The target was a YCII-related domain-containing protein from Alphaproteobacteria.

Target sequence: MSKFIYVYHGGSKPESEAEQQRVMAAWGAWMEGLGAKLVDGGAPVGLSKTVSASGTADDGGANPISGYSMVDAANHAEAAKMAEGCPIIEDGGSVEVAEVLSM

Starting nanobody binder, numbered sequentially along the chain: QVQLVETGGGLVQPGGSLRLSCTASGFTTRINYMYWVRQAPGKGLEWLSGIIVAMGMESYARSVKGRFTISRDNAKNTLYLQMNSLQPDDTAVYFCVKPNGKSGGDIEDDYWGQGTQVTVSS

Modelled complex:
């Protein structure tokens, strides 16, 4: 088992109570399906800043983070497969899947 | 055997507070989404609030936002609803609910507690 970070990008805010409930239920169901492999449920995040040698930009670049979680999986392909059910995908977002290296 | 049990209802004066509890048992998987609904006399079901436990994400109906707070104690497998500034139109039977997980299922197919009565009256 290796640890992977899910970095969420995009998605949309629900505009109604019915949509809020749908989104919450979908995230809950997906995370229940991950079971013990969900190491850290993570959180949504706010707007990004980017700090570089050229200073601080008030954005996250071309593809800012919108949240994160952490999972255990046997390998990168499995971690990516587990992410296919994430509700953010049908809400127009994406899941970036990267291994947390042991150093 | 799946079971949800609500407690903490009762009679309270307008402006008062109550905390409802819901203890869940008999589930074979870790519960990650639960919610509260209520049914006032002669009225339909009203969704109030839900929580995704793993992310600590909470959502509230407009009618209760700012007055009600949902929370969960994972160690006790218990869901709470703190209700402040109660008014007579908050009088209802309050239910905790756990989604069934079936695609396209109706709310009636979810797991329900028996409900707890809240009465707000002078």
């Amino acid at each position: 088992m290796s640890k992977f970070i899910y970095v969420y990008h995009g998605g949309s805010k629900p505009e109604s109570e019915a949509e809020q409930q749908r989104v919450m239920a979908a995230w809950g169901a997906w995370m229940e399906g991950l079971g013990a492999k969900l190491v850290d449920g993570g959180a949504p995040v706010g707007l990004s800043k980017t700090v570089s040698a050229s200073g601080t930009a008030d954005d996250g670049g071309a593809n800012p983070i919108s949240g994160y979680s952490m999972v255990d999986a046997a390998n990168h392909a499995e971690a990516a497969k587990m992410a296919e059910g994430c509700p953010i995908i049908e809400d127009g977002g994406s899941v970036e899947v990267a291994e947390v290296l042991s150093m | 055997q799946v079971q949800l049990v609500e407690t903490g209802g009762g009679l309270v004066q307008p402006g008062g507070s109550l905390r409802l509890s819901c203890t869940a048992s008999g589930f074979t998987t870790r519960i990650n989404y639960m919610y509260w609904v209520r049914q006032a006399p002669g009225k339909g079901l009203e969704w109030l609030s839900g929580i995704i436990v793993a992310m600590g994400m909470e959502s509230y109906a407009r009618s209760v936002k700012g007055r009600f707070t949902i929370s969960r104690d994972n160690a006790k497998n218990t869901l709470y609803l703190q209700m402040n500034s109660l008014q007579p139109d908050d009088t209802a039977v309050y239910f905790c609910v756990k989604p069934n997980g079936k695609s396209g299922g109706d709310i009636e197919d979810d797991y329900w507690g028996q409900g707890t009565q809240v009465t707000v009256s002078s």

All structures and binding outcomes here were computed predictions, and none was measured experimentally.

Design 1 was p.Asn32Arg + p.Tyr33Trp. In the binder's CDR1, Asn32 lay against target Gly28 and Glu32, and Tyr33 against target Met24 and Ala25; both backbones hydrogen-bonded to that glutamate. As a result of the mutations, predicted affinity fell far below that of the starting reference. No reliable binding mode emerged, possibly because the larger side chains crowded the target helix.

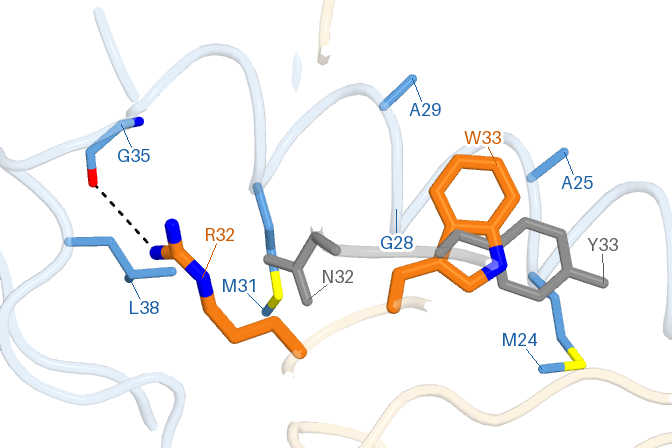
Mutations p.Asn32Arg + p.Tyr33Trp near target Met24, Ala25 and Gly28, with old side chains gray, new ones orange and target residues blue. These views use one predicted model apiece and draw its polar contacts as dashes; the text follows the consensus of the predictions, so the two can differ.

Design 2, p.Ala54His + p.Lys98His, replaced an alanine that grazed target Met31, Leu38, Gly41 and Gly42, and a CDR3 lysine salt-bridged to target Glu32. Incorporating the pair sharply reduced predicted affinity. The binder could not be placed with confidence; histidine, shorter and mostly neutral, probably could not sustain the salt bridge.

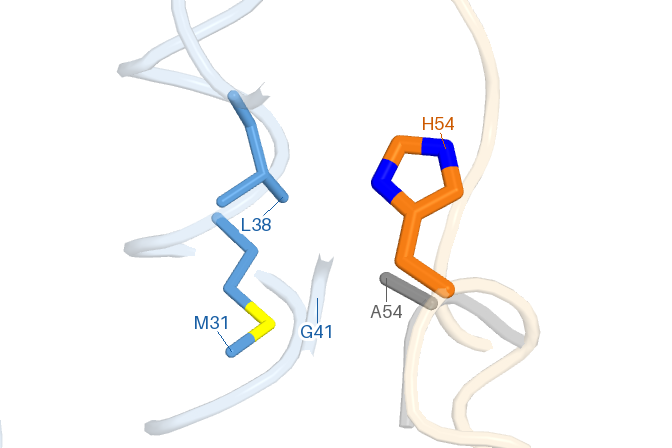
Mutation p.Ala54His beside target Met31, Leu38 and Gly41.

Design 3 made the change p.Ile31Arg + p.Gly50Met, at residues that only brushed target Glu32 and Met24, respectively. The outcome was a steep decline in predicted binding. No dependable complex formed in the model, perhaps for lack of room for long side chains.

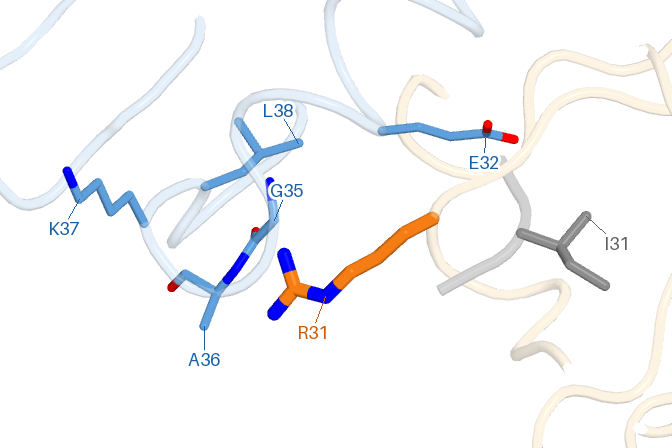
Mutation p.Ile31Arg overlaid on the reference pose, near target Glu32, Gly35 and Leu38.

Design 4 was p.Arg30Ile + p.Ser59Thr. Binder Arg30 skimmed target Glu32, while Ser59 hydrogen-bonded to target Gln20 and rested on Met24. When these mutations were introduced, predicted binding weakened. Ile30 stayed peripheral, Thr59 kept both neighbours without the hydrogen bond, and binder Asn32 left target Gly28. Those losses may have accounted for the decline.

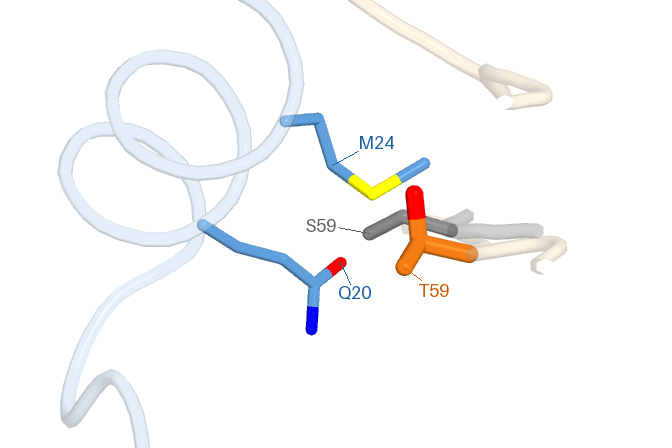
Mutation p.Ser59Thr with target Gln20 and Met24.

Design 5, p.Asn32His + p.Tyr33Ile, altered the CDR1 pair lying along target Met24, Ala25, Gly28 and Glu32. As a result, computed affinity dropped greatly. The pose was uncertain, leaving no contacts to show which mutation was responsible.

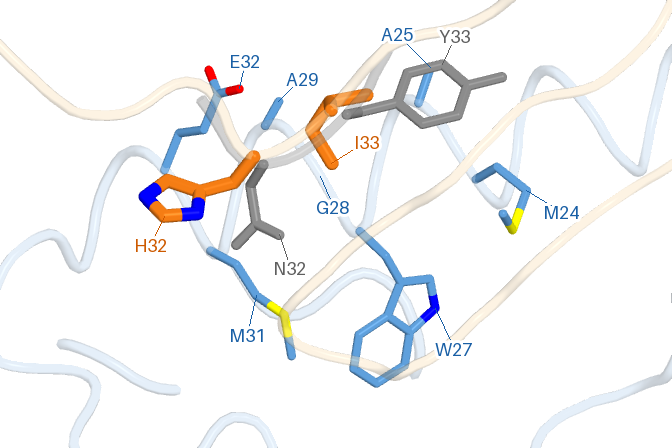
Mutations p.Asn32His + p.Tyr33Ile overlaid on the reference pose, near target Met24, Gly28 and Glu32.

Design 6 was p.Met55Trp + p.Met57Phe, in CDR2. Met55 nestled among target Trp27, Met31, Gly42 and Ala43, and Met57 against target Met24 and Pro44. Incorporating both rings reduced predicted affinity. Trp55 added target Pro44 and Gly41, hydrogen-bonding to the glycine's backbone, but Phe57 lost target Pro44 and binder Ile52 lost target Trp27. The rings may have disturbed the surrounding packing.

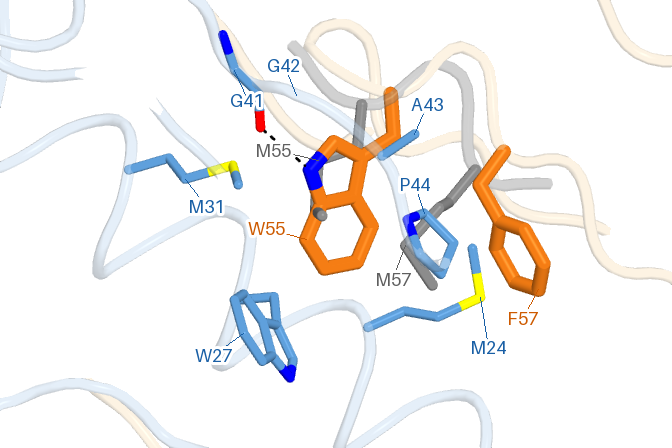
Mutations p.Met55Trp + p.Met57Phe among target Met24, Trp27, Gly41 and Pro44.

Design 7 applied p.Ile31Tyr + p.Met57Phe to the isoleucine bordering target Glu32 and the methionine spanning target Met24 and Pro44. The predicted outcome was a severe decline in binding. No clear pose emerged; rigid rings may have fitted poorly at either site.

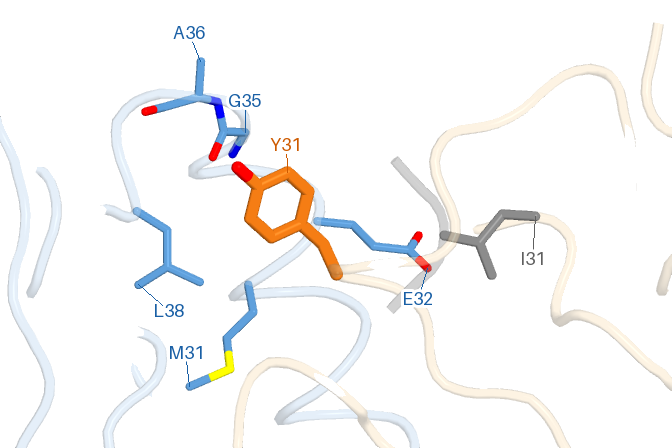
Mutation p.Ile31Tyr overlaid on the reference pose, near target Met31, Glu32 and Leu38.

Design 8, p.Arg30Ile + p.Asn32His, changed two neighbours of target Glu32, the first marginal and the second hydrogen-bonded to it. With these introduced, modelled binding weakened. Ile30 made no lasting contact, and His32 met target Glu32 but lacked the backbone hydrogen bond and the packing against target Gly28, suggesting a looser CDR1 fit.

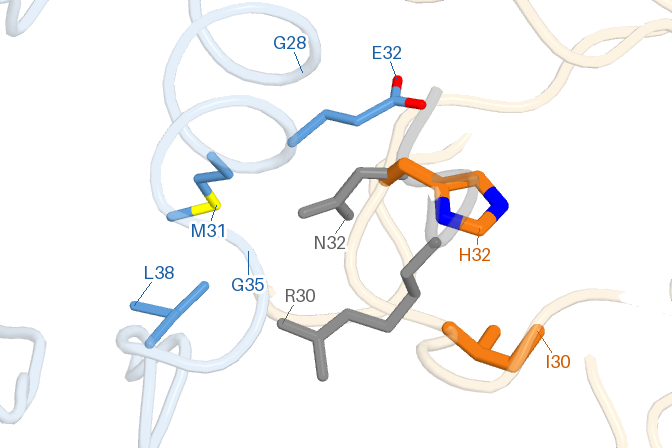
Mutations p.Arg30Ile + p.Asn32His near target Gly28, Met31 and Glu32.

Design 9 was p.Ile52Ala + p.Met57Tyr. Both original residues pressed against target Met24, with Ile52 also reaching target Trp27 and Met57 target Pro44. Predicted affinity decreased sharply as a result. The complex was poorly defined, plausibly because alanine left a hydrophobic gap that tyrosine could not fill.

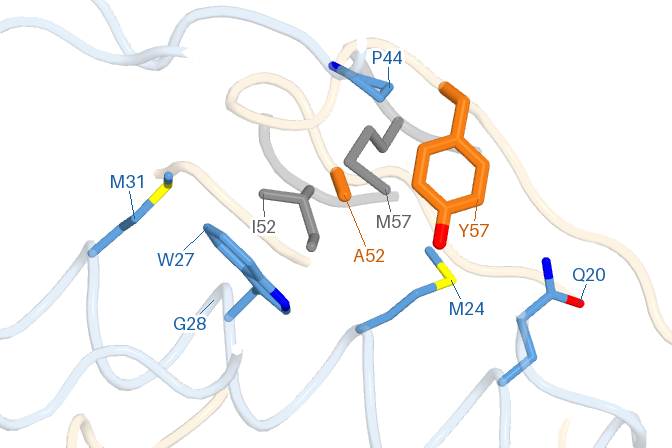
Mutations p.Ile52Ala + p.Met57Tyr with target Met24, Trp27 and Pro44.

Design 10, p.Glu58Asp + p.Lys98Tyr, replaced a glutamate that scarcely reached target Met24 and the lysine paired with target Glu32. Incorporating them greatly reduced expected affinity. No trustworthy pose remained, and loss of the lysine's positive charge was again a likely cause.

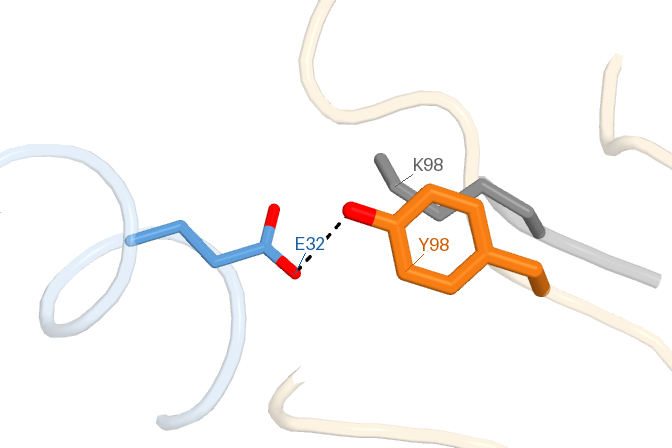
Mutation p.Lys98Tyr beside target Glu32.

Design 11 made the change p.Asn32Lys + p.Met57Phe, where the asparagine had met target Gly28 and Glu32, and the methionine target Met24 and Pro44. The outcome was far weaker predicted binding. Placement was unreliable, so an extra positive charge near target Glu32 apparently did not offset the disruption.

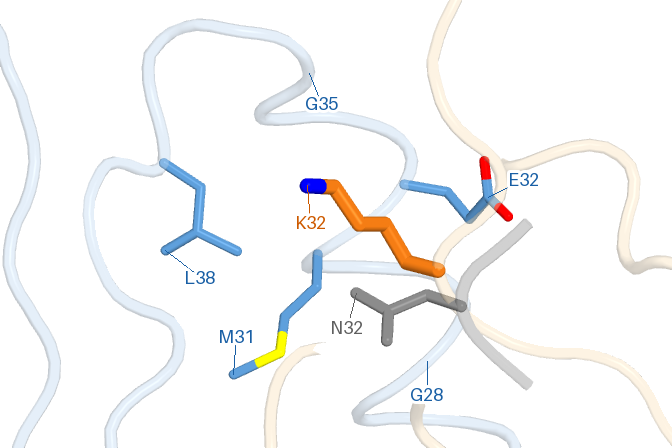
Mutation p.Asn32Lys near target Gly28, Met31 and Glu32.

Design 12 was p.Tyr35Asn + p.Met55Tyr. Binder Tyr35 lightly touched target Gln21, and Met55 sat between the target's helix and its Gly42 loop. Once these mutations were introduced, predicted binding weakened drastically. No settled pose explained it, although burying tyrosine's hydroxyl at position 55 could have been costly.

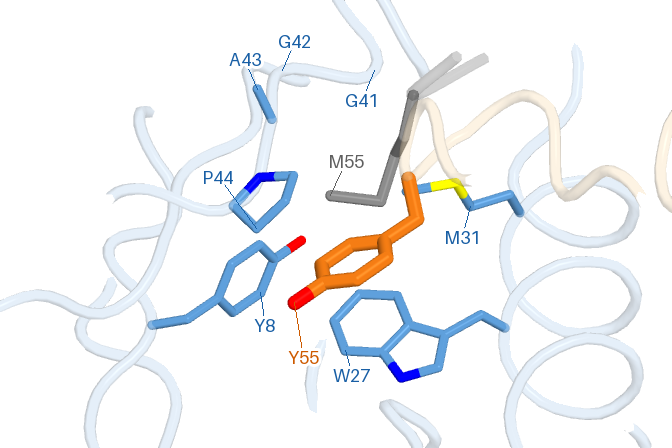
Mutation p.Met55Tyr overlaid on the reference pose, among target Tyr8, Trp27, Met31 and Pro44.

Design 13, p.Arg30Lys + p.Tyr33Trp, exchanged the arginine grazing target Glu32 and the tyrosine covering target Met24 and Ala25. As a result, computed affinity fell steeply. As in design 1, the binder had no convincing position, suggesting that tryptophan was too bulky here.

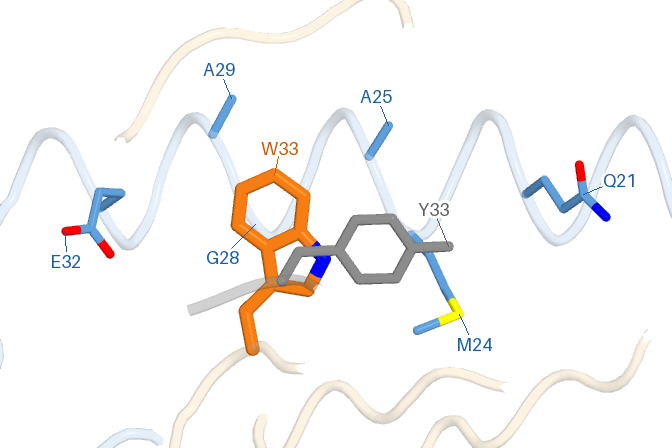
Mutation p.Tyr33Trp beside target Met24, Ala25 and Gly28.

Design 14 was p.Asn32His + p.Met55Phe. The asparagine had contacted target Gly28 and Glu32, and the methionine target Trp27, Met31, Gly42 and Ala43. Incorporating the pair strongly reduced predicted affinity. The geometry was unresolved; His32 had appeared in other weaker designs, though never alone.

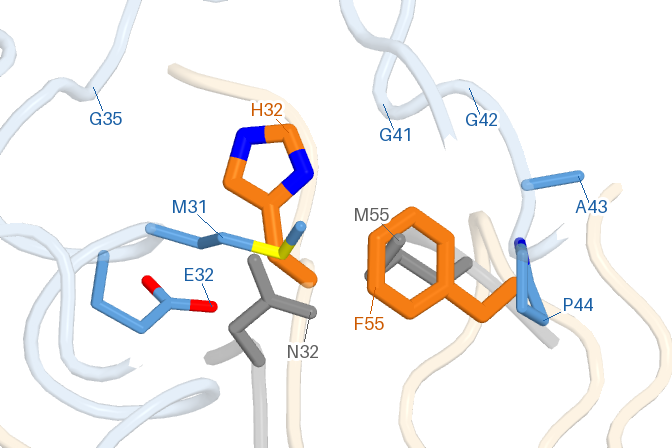
Mutations p.Asn32His + p.Met55Phe near target Met31, Glu32 and Gly42.

Design 15 applied p.Ile31Ala + p.Met55Phe to the isoleucine brushing target Glu32 and the methionine beside target Trp27 and Met31. The outcome was an improvement in predicted binding, and this became the reference. Phe55 kept methionine's partners and added target Tyr8 and Pro44. Ala31 settled against target Met31 and binder Ile52 gained target Gly28, while binder Asn32 lost its packing and hydrogen bond. Given design 14, phenylalanine's fuller fit probably depended on the accompanying CDR1 residues.

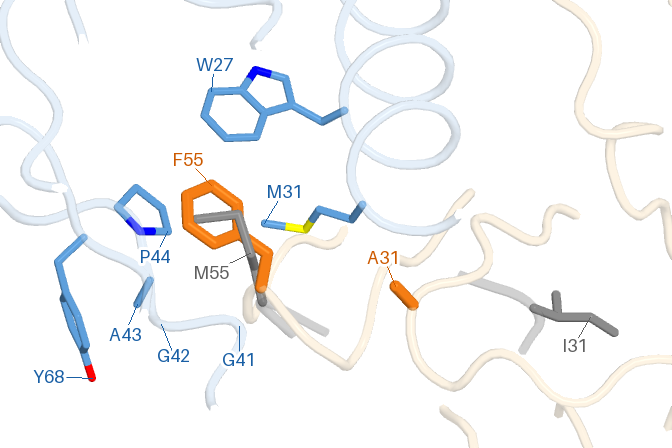
Mutations p.Ile31Ala + p.Met55Phe among target Trp27, Met31, Ala43 and Pro44.

Design 16 added p.Asn32Tyr + p.Pro99Ala. Binder Asn32 now only skimmed target Glu32, and Pro99 in CDR3 had no stable target contact. With these introduced, predicted binding improved greatly, and both were carried into the reference. Tyr32 grazed target Gly28 and Glu32, Ala99 grazed that glutamate, and binder Thr29 gained a hydrogen bond to it. Such light contacts hardly explained the size of the gain, which may have come from loop rearrangement.

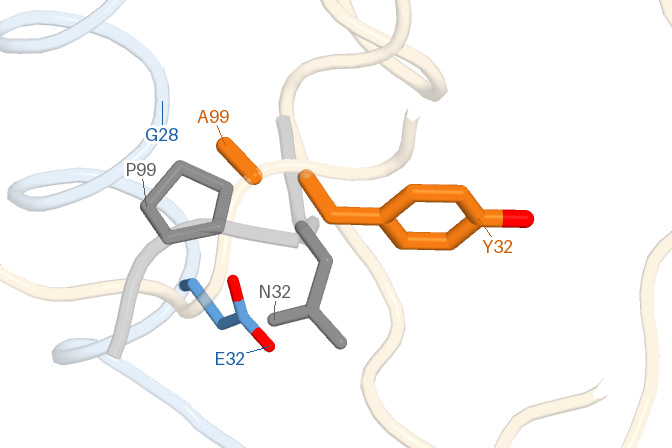
Mutations p.Asn32Tyr + p.Pro99Ala with target Gly28 and Glu32.

Design 17 was p.Ile52Tyr + p.Gly101Ala. Binder Ile52 lay against target Met24, Trp27 and Gly28, and Gly101 just reached target Ala29 and Glu32. As a result of the mutations, predicted affinity dropped sharply, and the reference stood. No credible pose remained; either enlargement might have collided with the helix.

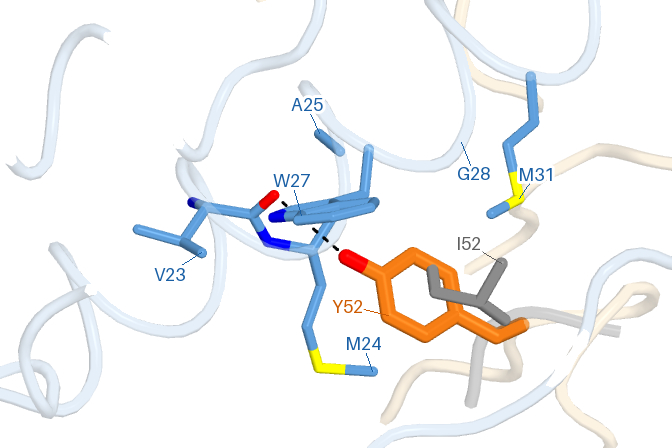
Mutation p.Ile52Tyr beside target Met24, Trp27 and Gly28.

Design 18, p.Thr29Ser + p.Tyr33Leu, replaced the threonine hydrogen-bonded to target Glu32 and the tyrosine resting on target Met24 and Ala25. Incorporating them boosted predicted affinity, giving a new reference. Ser29 and Leu33 kept the same partners, so their contacts did not explain the gain; smaller side chains may simply have fitted more easily.

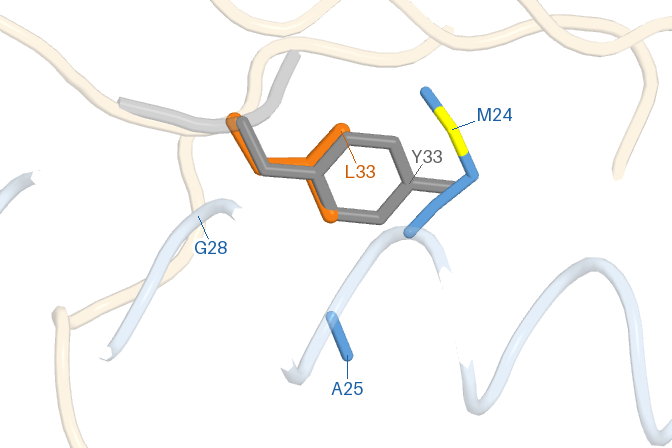
Mutation p.Tyr33Leu with target Met24, Ala25 and Gly28.

Design 18 ranked best overall, with predicted binding far better than the start. It carried p.Thr29Ser + p.Ile31Ala + p.Asn32Tyr + p.Tyr33Leu + p.Met55Phe + p.Pro99Ala.

Final sequence: QVQLVETGGGLVQPGGSLRLSCTASGFTSRAYLMYWVRQAPGKGLEWLSGIIVAFGMESYARSVKGRFTISRDNAKNTLYLQMNSLQPDDTAVYFCVKANGKSGGDIEDDYWGQGTQVTVSS

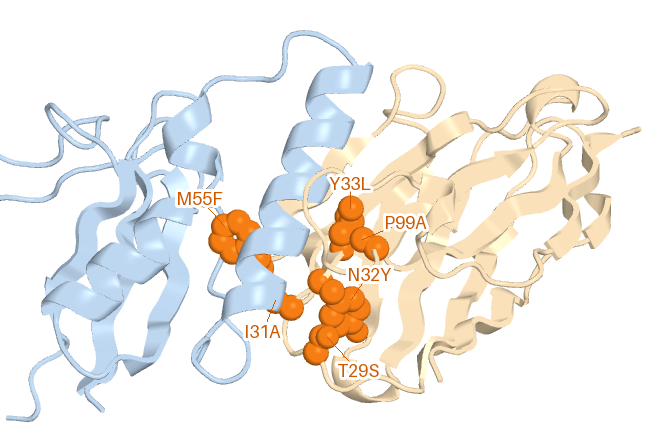
The whole final complex, with the target pale blue, the binder pale orange and side chains differing from the start as orange spheres.

The predictions favored a binder that covered target Met24, Trp27, Met31 and the loop from Gly42 to Pro44 with closely fitting hydrophobic side chains: Phe55, aliphatic Ile52 and Leu33, flexible Met57 and small Ala31. They also favored meeting target Glu32 with a positive Lys98 and a hydroxyl at binder position 29, alongside the Tyr32 and Ala99 pair. Around this core, binder Arg30 hydrogen-bonded to the backbone of target Leu38, Trp47 met target Gln21, Ser59 met target Met24, and the backbone of Arg62 bonded to target Glu17.

Disfavored designs replaced binder Lys98 or Ile52, enlarged position 31, or placed tryptophan at 33 or an aromatic ring at 57. Because every mutation came with a partner, these single-position preferences remained inferences.